Researcher: Which surface does the binder cover on our target, the ATP synthase epsilon chain from Bacilli? The binder is a 94-residue minibinder, and these are the sequences.

Target: MKLKIVSPMGQFFEGEVEGFVINTKEGQQTVLEEHIDCLSFFDYSEISILDAVASDPIFVALGYLHLVQNEANIMAQFASTDAEQAERIFERLNKRKQTESRRSDDKRIF

Starting binder: GIKKVSLEEAKRILKENKDNDGFYIFELEDGTRLVAGIYMESYPLMLIRAIVKDVEKAKEEIRELAESVGDVESIRYYYDEKSNTLYAWIYFKN

A model of the two together, with the target as the first chain:
Amino acid sequence: MKLKIVSPMGQFFEGEVEGFVINTKEGQQTVLEEHIDCLSFFDYSEISILDAVASDPIFVALGYLHLVQNEANIMAQFASTDAEQAERIFERLNKRKQTESRRSDDKRIF
Amino acid sequence: GIKKVSLEEAKRILKENKDNDGFYIFELEDGTRLVAGIYMESYPLMLIRAIVKDVEKAKEEIRELAESVGDVESIRYYYDEKSNTLYAWIYFKN
């Protein structure tokens, strides 16, 4: 399946993958070939690519997964392979989330 | 299927829902198809991914959509020519 990740710096990742694991507002999702079409929010997530050879994790924040016909498109405000940078970003986002009264509703489609 | 809407209808829908984090899929009357995401809880941010025929026109449409949601500080664009996809990150003033 095709996976594409885009951030404000441009294309962060593009490749054929066997699958990936992502955490969205719906929970942890394992995306494989022939997965149903979906549109899912994430606040922050580690993305684990399921390959025959171990791949480094990718960290994303403030974005969404749009999956259509075995093409996964991820648009994010932050994308990185640096775990320490990602941890600082995730901690900052967690603090903002805890101080805001909110309701998560990430499945509205017009 | 996705209903075609005018730019003015899309602006009204986003304005009415600006305080709720969520996604909106539009097909505009000029054929532009886009996904708009609103993040007000975690960060004042709007994201748009649009499949476009005319990049400069799409930038104008995106600015109008963004201004219906809030007071725009800046917009970061990235255009992928291979897929005719325009990405926009909209940052709002505090």

Modeller: It lies across a largely nonpolar face of the target's strands, including Val6, Leu39, Phe41, Tyr64 and Met75, with Lys4, Lys25 and Asp43 around the edge. All structures and outcomes here are predictions, with no affinity measurements behind them. Each step edits the reference, meaning the best design so far.

Researcher: What does Asp21→Glu do in the binder's first strand?

Modeller: It comes out ahead in the prediction and becomes the reference. Glu21 keeps the salt bridge to target Lys25 and also reaches target Phe41. The extra methylene probably adds nonpolar contact without sacrificing the charge pair, although contacts elsewhere shift too.

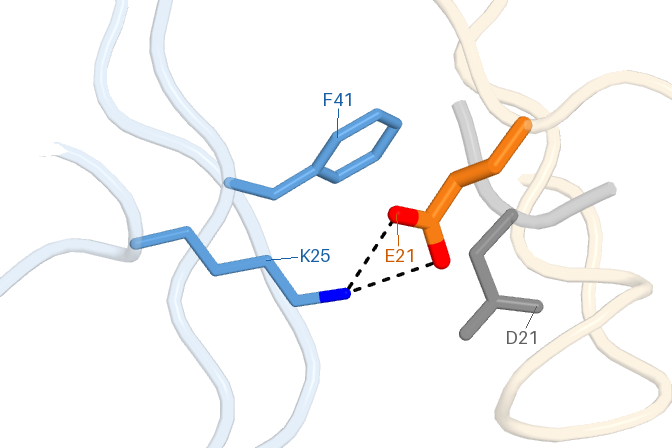
Asp21→Glu beside target Lys25 and Phe41, with the old side chain gray, the new one orange and target residues blue. Throughout, dashed lines are the polar contacts of just the one model drawn; the text goes by what most predictions agree on, which may be fewer bonds.

Researcher: And Trp89→Met, in the fifth strand?

Modeller: Predicted affinity is far lower. Tryptophan spreads over target Val6, Ser7, Pro8, Met75, Ala76 and Gln77 and hydrogen-bonds to the Ala76 backbone. Methionine retains only Ser7, Pro8 and Met75. This patch seems to need both a broad ring and a well-placed hydrogen-bond donor.

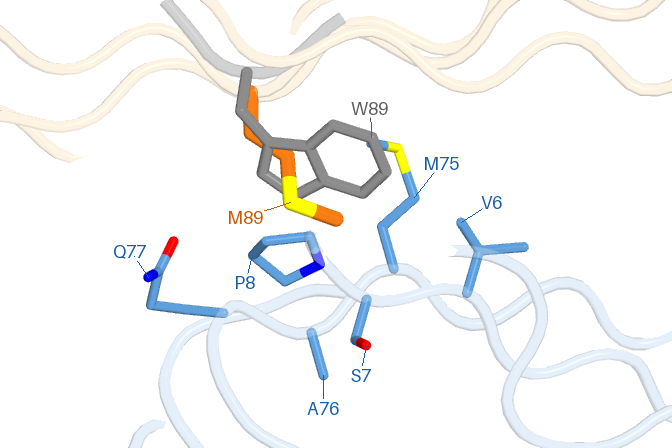
Trp89→Met with target Val6, Pro8, Met75 and Ala76.

Researcher: What about Asn94→Gln at the binder's C-terminus?

Modeller: It ranks about the same, so the reference stays. Asparagine has no lasting contact with the target, and glutamine only grazes target Arg96, apparently too lightly to matter.

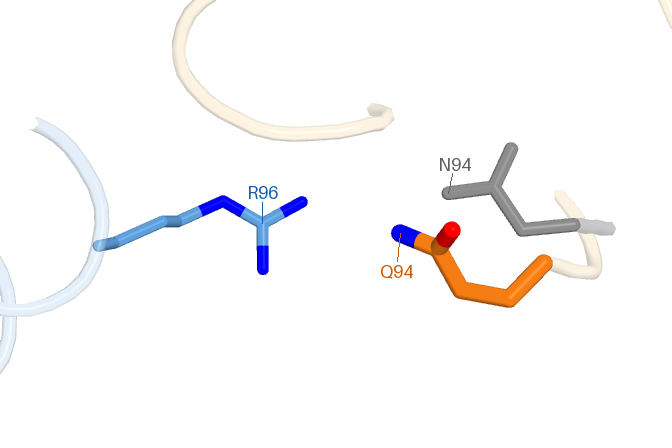
Asn94→Gln near target Arg96.

Researcher: How do Gly22→Val, Ala36→Ile, Tyr39→Met and Ala58→Gly fare together?

Modeller: The set is superior by the score and is carried forward as the reference. In the second strand, Met39 still rests against target Phe41 and Leu62 but gives up the tyrosine's hydrogen bonds to the target backbone at Phe42 and Gly63. Binder position 22 only brushes Phe41, while 36 and 58 stay clear of the target. Binder Ser42 gains a hydrogen bond to target Asp43. Flexible methionine may suit this nonpolar spot, but no single edit can take the credit.

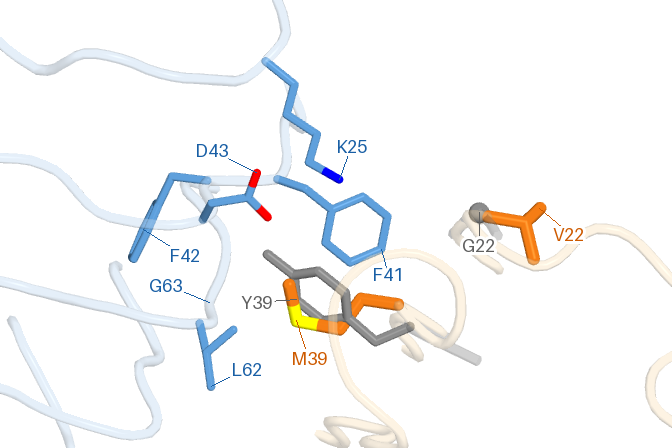
Tyr39→Met and Gly22→Val with target Phe41, Phe42, Leu62 and Gly63.

Researcher: Take Ile38→His, Leu45→Glu, Arg49→Lys and Lys82→Glu.

Modeller: The prediction is essentially level, and the reference stands. Glu45 forms a salt bridge with target Lys97, and Lys49 hydrogen-bonds to target His66 in place of Asn73. Binder Ser42 loses its hydrogen bonds, so gains and losses may cancel. Positions 38 and 82 have little or no contact.

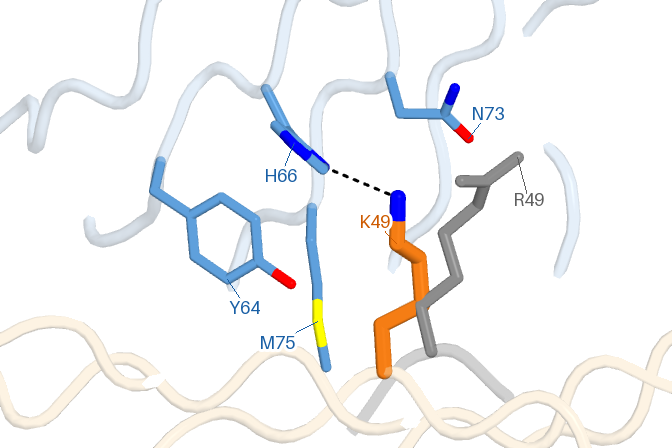
Arg49→Lys with target His66 and Asn73.

Researcher: What happens with Phe23→Val?

Modeller: It ranks worse. In the first strand, phenylalanine spans target Leu39, Ser40, Phe41 and Tyr64, whereas valine reaches only Leu39 and Phe41. A short branched side chain probably covers too little of this aromatic patch.

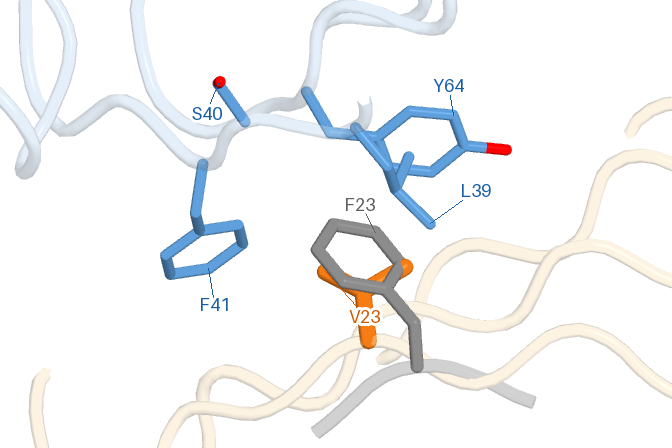
Phe23→Val with target Leu39, Ser40, Phe41 and Tyr64.

Researcher: Suppose Phe23→Val comes with Leu47→Met, Asp80→Tyr and Trp89→Tyr.

Modeller: That is strongly disfavored by the calculation. Val23 again covers less, while Met47 keeps the leucine's partners. Tyr80 trades the salt bridge with target Lys4 for simple contact and a hydrogen bond to target Glu14. Tyr89 hydrogen-bonds to the target backbone at Val6, Ser7 and Ala76 but loses the nonpolar contact with Val6. Extra hydrogen bonds evidently do not rescue this combination.

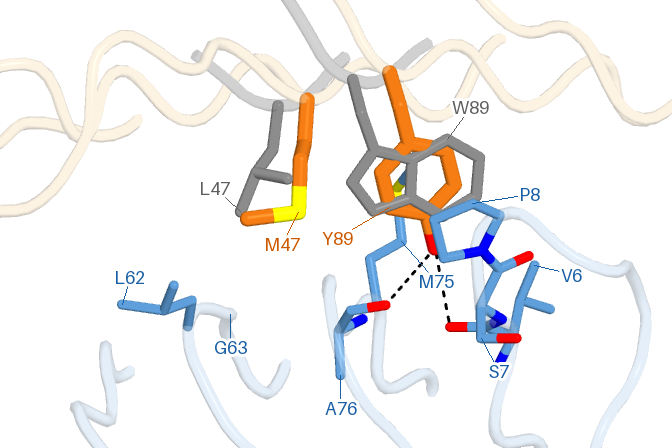
Trp89→Tyr and Leu47→Met with target Val6, Ser7, Gly63, Met75 and Ala76.

Researcher: And Phe23→Leu, Met39→Gly, Leu47→Met and Arg49→Ser?

Modeller: Predicted affinity is lower. Leu23 keeps the phenylalanine's partners, but Gly39 has no side chain to offer target Phe41 and Leu62. Met47 shifts from target Tyr64 toward Ala76, and Ser49 leaves target Asn73 for a hydrogen bond to Tyr64. Emptying position 39 is a plausible cost, though it is not isolated.

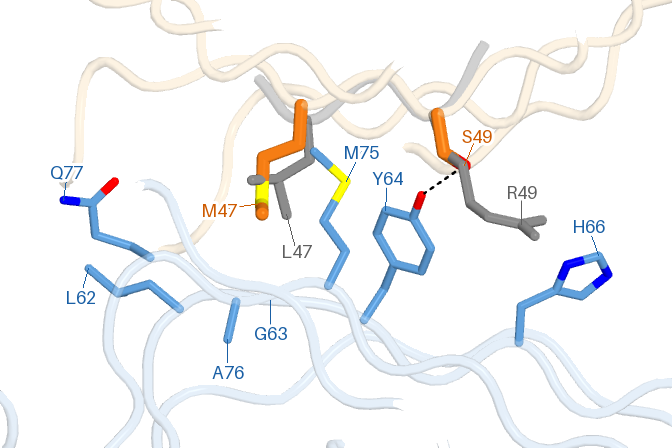
Leu47→Met and Arg49→Ser with target Tyr64, Met75 and Ala76.

Researcher: How about Glu21→Asp, Phe23→Trp, Pro44→Val and Tyr91→Ala?

Modeller: This step comes out behind in the prediction. Asp21 undoes the earlier gain, and Ala91 loses the tyrosine's hydrogen bond and contact with target Gln77. Val44 drops a faint contact with target Arg96. Despite its size, Trp23 touches only target Leu39 and Phe41, suggesting that shape matters there as well as bulk.

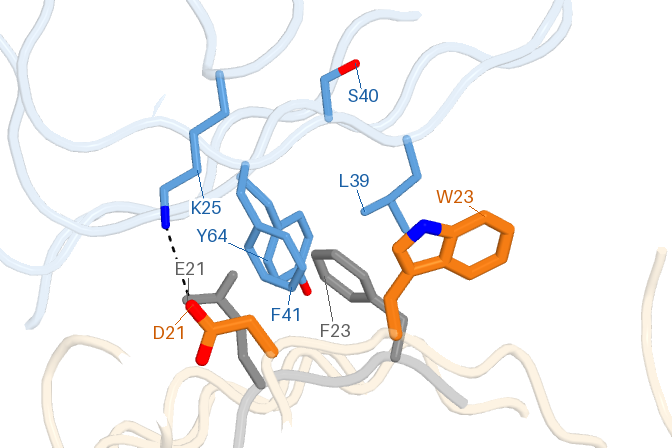
Phe23→Trp and Glu21→Asp with target Lys25, Leu39, Phe41 and Tyr64.

Researcher: What of Glu21→Ile, Ile25→Asn, Val35→Met and Leu47→Lys?

Modeller: They are far inferior by the score. Ile21 cannot pair with target Lys25, and both Asn25 and Met35 leave target Leu39. In the third strand, Lys47 gains hydrogen bonds to target Gln77 and the Leu62 backbone, but brings a charge beside Tyr64 and Met75. Burying that charge and uncovering Leu39 could both be costly.

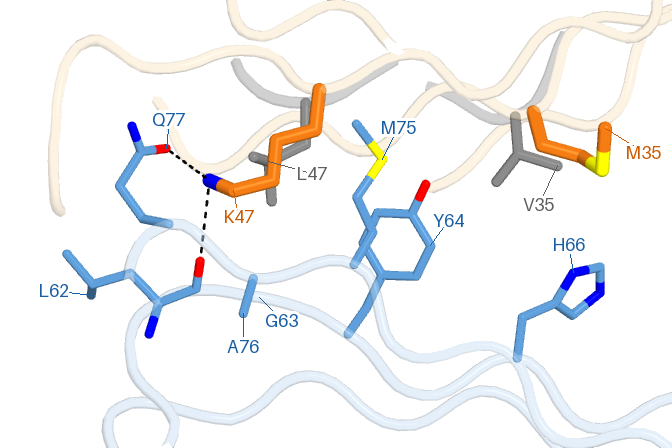
Leu47→Lys and Val35→Met with target Leu62, Tyr64, His66, Met75 and Gln77.

Researcher: Consider Pro44→Asp, Leu47→His, Trp89→Ile and Tyr91→Ser.

Modeller: The variant ranks much worse, and its placement on the target is too uncertain to read new contacts. It replaces the leucine and tryptophan that cover target Met75, along with the tyrosine at target Gln77, which probably strips away much of the central grip.

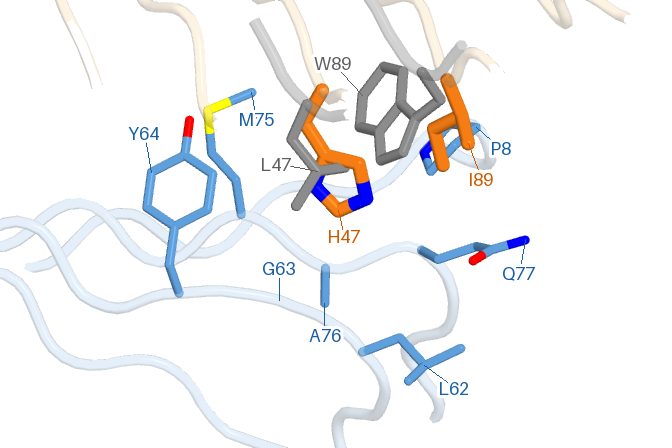
Trp89→Ile and Leu47→His with target Pro8, Tyr64, Met75 and Gln77.

Researcher: What does Ile48→Gln do alone?

Modeller: Predicted affinity falls sharply. Either residue merely skims target Met75, and binder Ser42 loses hydrogen bonds to target Lys25 and Asp43, but the contacts hardly explain so large a drop. Since strand side chains alternate, Ile48 may face the binder's core, where a polar amide could unsettle the fold.

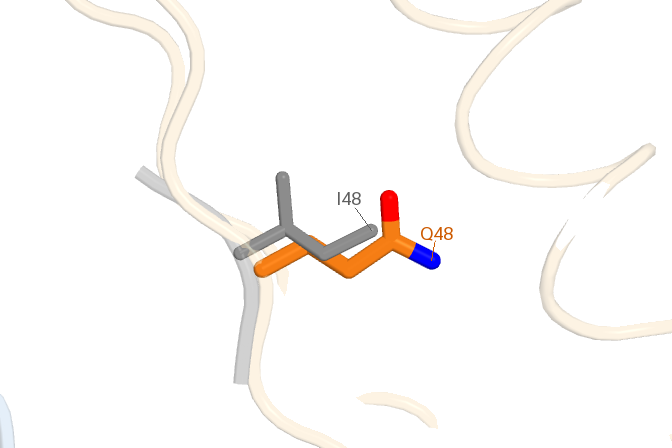
Ile48→Gln, with no target residue near enough to draw.

Researcher: And Gly37→Met, Ile38→Leu, Ser42→Thr and Trp89→Leu?

Modeller: The calculation heavily disfavors them and gives no reliable arrangement of the complex. In the reference, positions 37 and 38 just brush target Phe41, and Ser42 hydrogen-bonds at the rim. Losing Trp89 is the likeliest cause, given the methionine result, but the other edits may contribute.

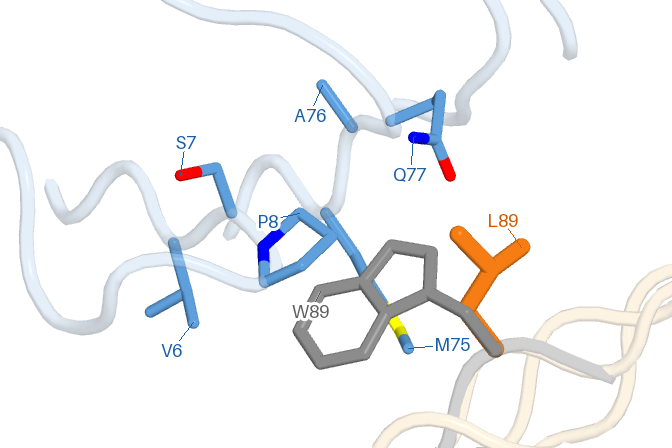
Trp89→Leu, laid onto the earlier design's pose, with target Val6, Pro8, Met75 and Ala76.

Researcher: How does Lys82→Tyr fare?

Modeller: It ties with the reference, near enough, and is not kept. Neither side chain at this loop position holds on to the target. Binder Arg76 loses its hydrogen bond to the backbone of target Pro8, with no evident penalty.

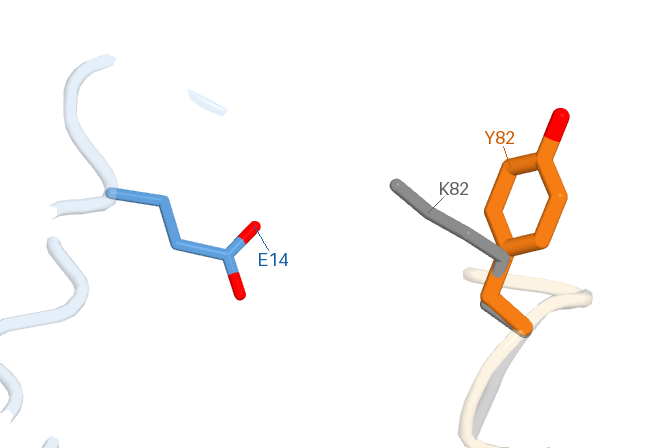
Lys82→Tyr near target Glu14.

Researcher: What about Asn94→Tyr?

Modeller: Predicted affinity is about unchanged, so Asn94 stays. Where asparagine grazes target Arg96, tyrosine lies against target Lys107 and hydrogen-bonds to its backbone. That end of the target may be too mobile for the new contacts to count for much.

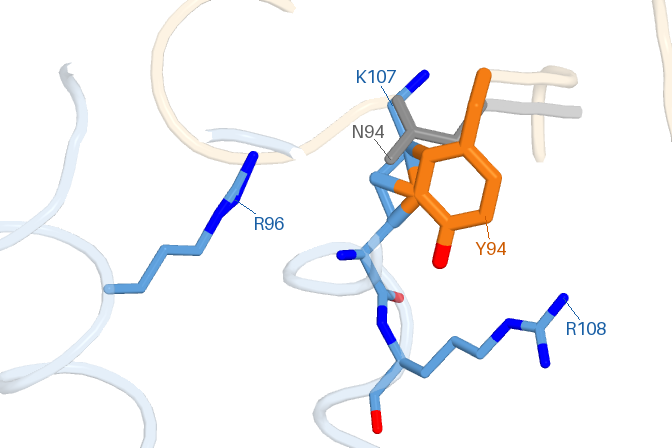
Asn94→Tyr with target Arg96, Lys107 and Arg108.

Researcher: Take Val35→Ile, Gly37→Ser, Ser42→His and Arg49→Phe.

Modeller: Together they are inferior by the score. Ile35 swaps target Tyr64 for His66, and Ser37 settles against target Phe41. His42 meets target Lys97 but loses the hydrogen bonds to Lys25 and Asp43, while Phe49 loses the one to target Asn73. These rings may suit the polar rim poorly, though the blame cannot be divided.

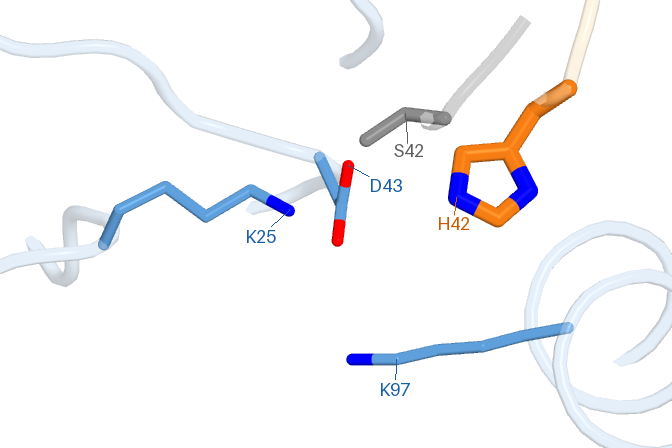
Ser42→His with target Lys25, Asp43 and Lys97.

Researcher: And Phe23→Leu, Ile38→Leu, Ser42→Asp and Trp89→Ile?

Modeller: That step comes out far behind in the prediction. The two leucines preserve the old contacts. Ile89, however, reaches only target Pro8 and Met75 and cannot hydrogen-bond to Ala76. Asp42 loses the serine's side-chain hydrogen bonds and sits near target Glu100, where repulsion may add to the damage.

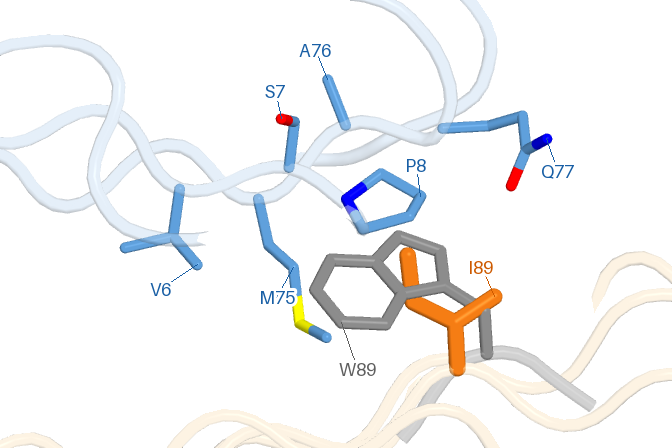
Trp89→Ile with target Val6, Pro8, Met75 and Ala76.

Researcher: What comes of Lys18→Arg, Val22→Gly, Ile25→Leu and Ser42→Asn?

Modeller: The calculation has no real preference, and the reference remains. Leu25 still covers target Leu39, while positions 18 and 22 make little or no contact. Asn42 loses the serine's hydrogen bonds and only skims the rim, so those bonds and Val22 both look dispensable in this setting.

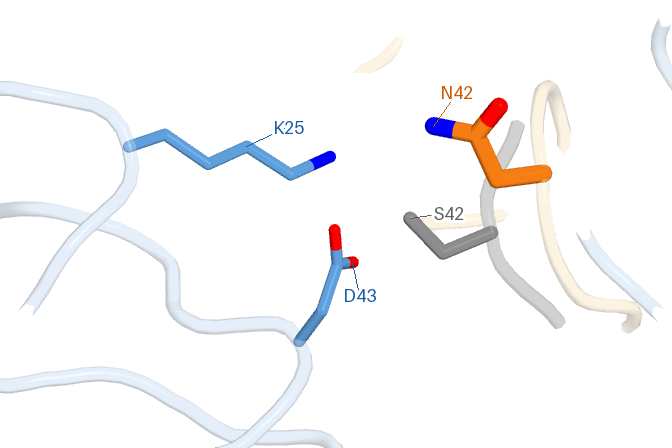
Ser42→Asn with target Lys25 and Asp43.

Researcher: How about Glu21→Leu, Phe23→Val, Arg76→Met and Tyr78→His?

Modeller: The combination ranks worse. Leu21 keeps touching target Lys25 and Phe41 but has no salt bridge. Met76 loses the hydrogen bond to the backbone of target Pro8, and His78 no longer reaches target Val6. Val23 is disfavored even alone, so the cost of the others is unclear.

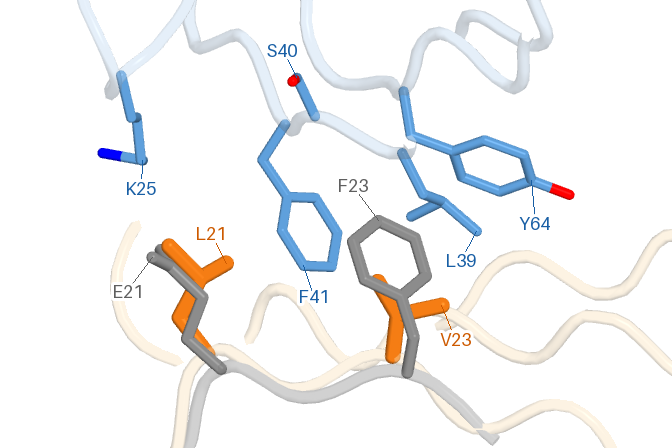
Phe23→Val and Glu21→Leu with target Lys25, Leu39, Phe41 and Tyr64.

Researcher: Which design is best overall?

Modeller: The one carrying Asp21→Glu, Gly22→Val, Ala36→Ile, Tyr39→Met and Ala58→Gly. It ranks far better than the start, and its interface is predicted with confidence.

Final binder: GIKKVSLEEAKRILKENKDNEVFYIFELEDGTRLVIGIMMESYPLMLIRAIVKDVEKGKEEIRELAESVGDVESIRYYYDEKSNTLYAWIYFKN

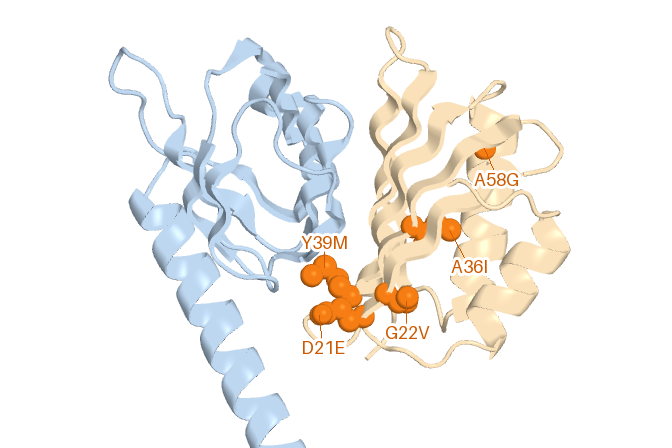
The final complex, with the target pale blue, the binder pale orange and side chains that differ from the start as orange spheres.

Researcher: So what does this target want from a binder?

Modeller: The predictions favor tryptophan at binder position 89, spanning target Val6, Pro8 and Met75 and hydrogen-bonding to Ala76. They also favor Phe23 over target Leu39, Phe41 and Tyr64, and Glu21 reaching both target Lys25 and Phe41. Single edits support all of these choices.

With less direct evidence, they favor nonpolar side chains at binder positions 25, 35, 39 and 47, and Tyr91 against target Gln77. Binder Tyr78, Tyr87 and Asp80 complete the modelled interface around target Val6 and Lys4. The rim positions 42 and 49 seem to accept some polar alternatives, while 82 and 94 offer no gain with the residues tried.

The calculations argue against shrinking Trp89 or Phe23 and against glutamine in place of Ile48. More tentatively, they disfavor a charge at binder position 47, an acid at 42, and giving up nonpolar coverage for extra hydrogen bonds.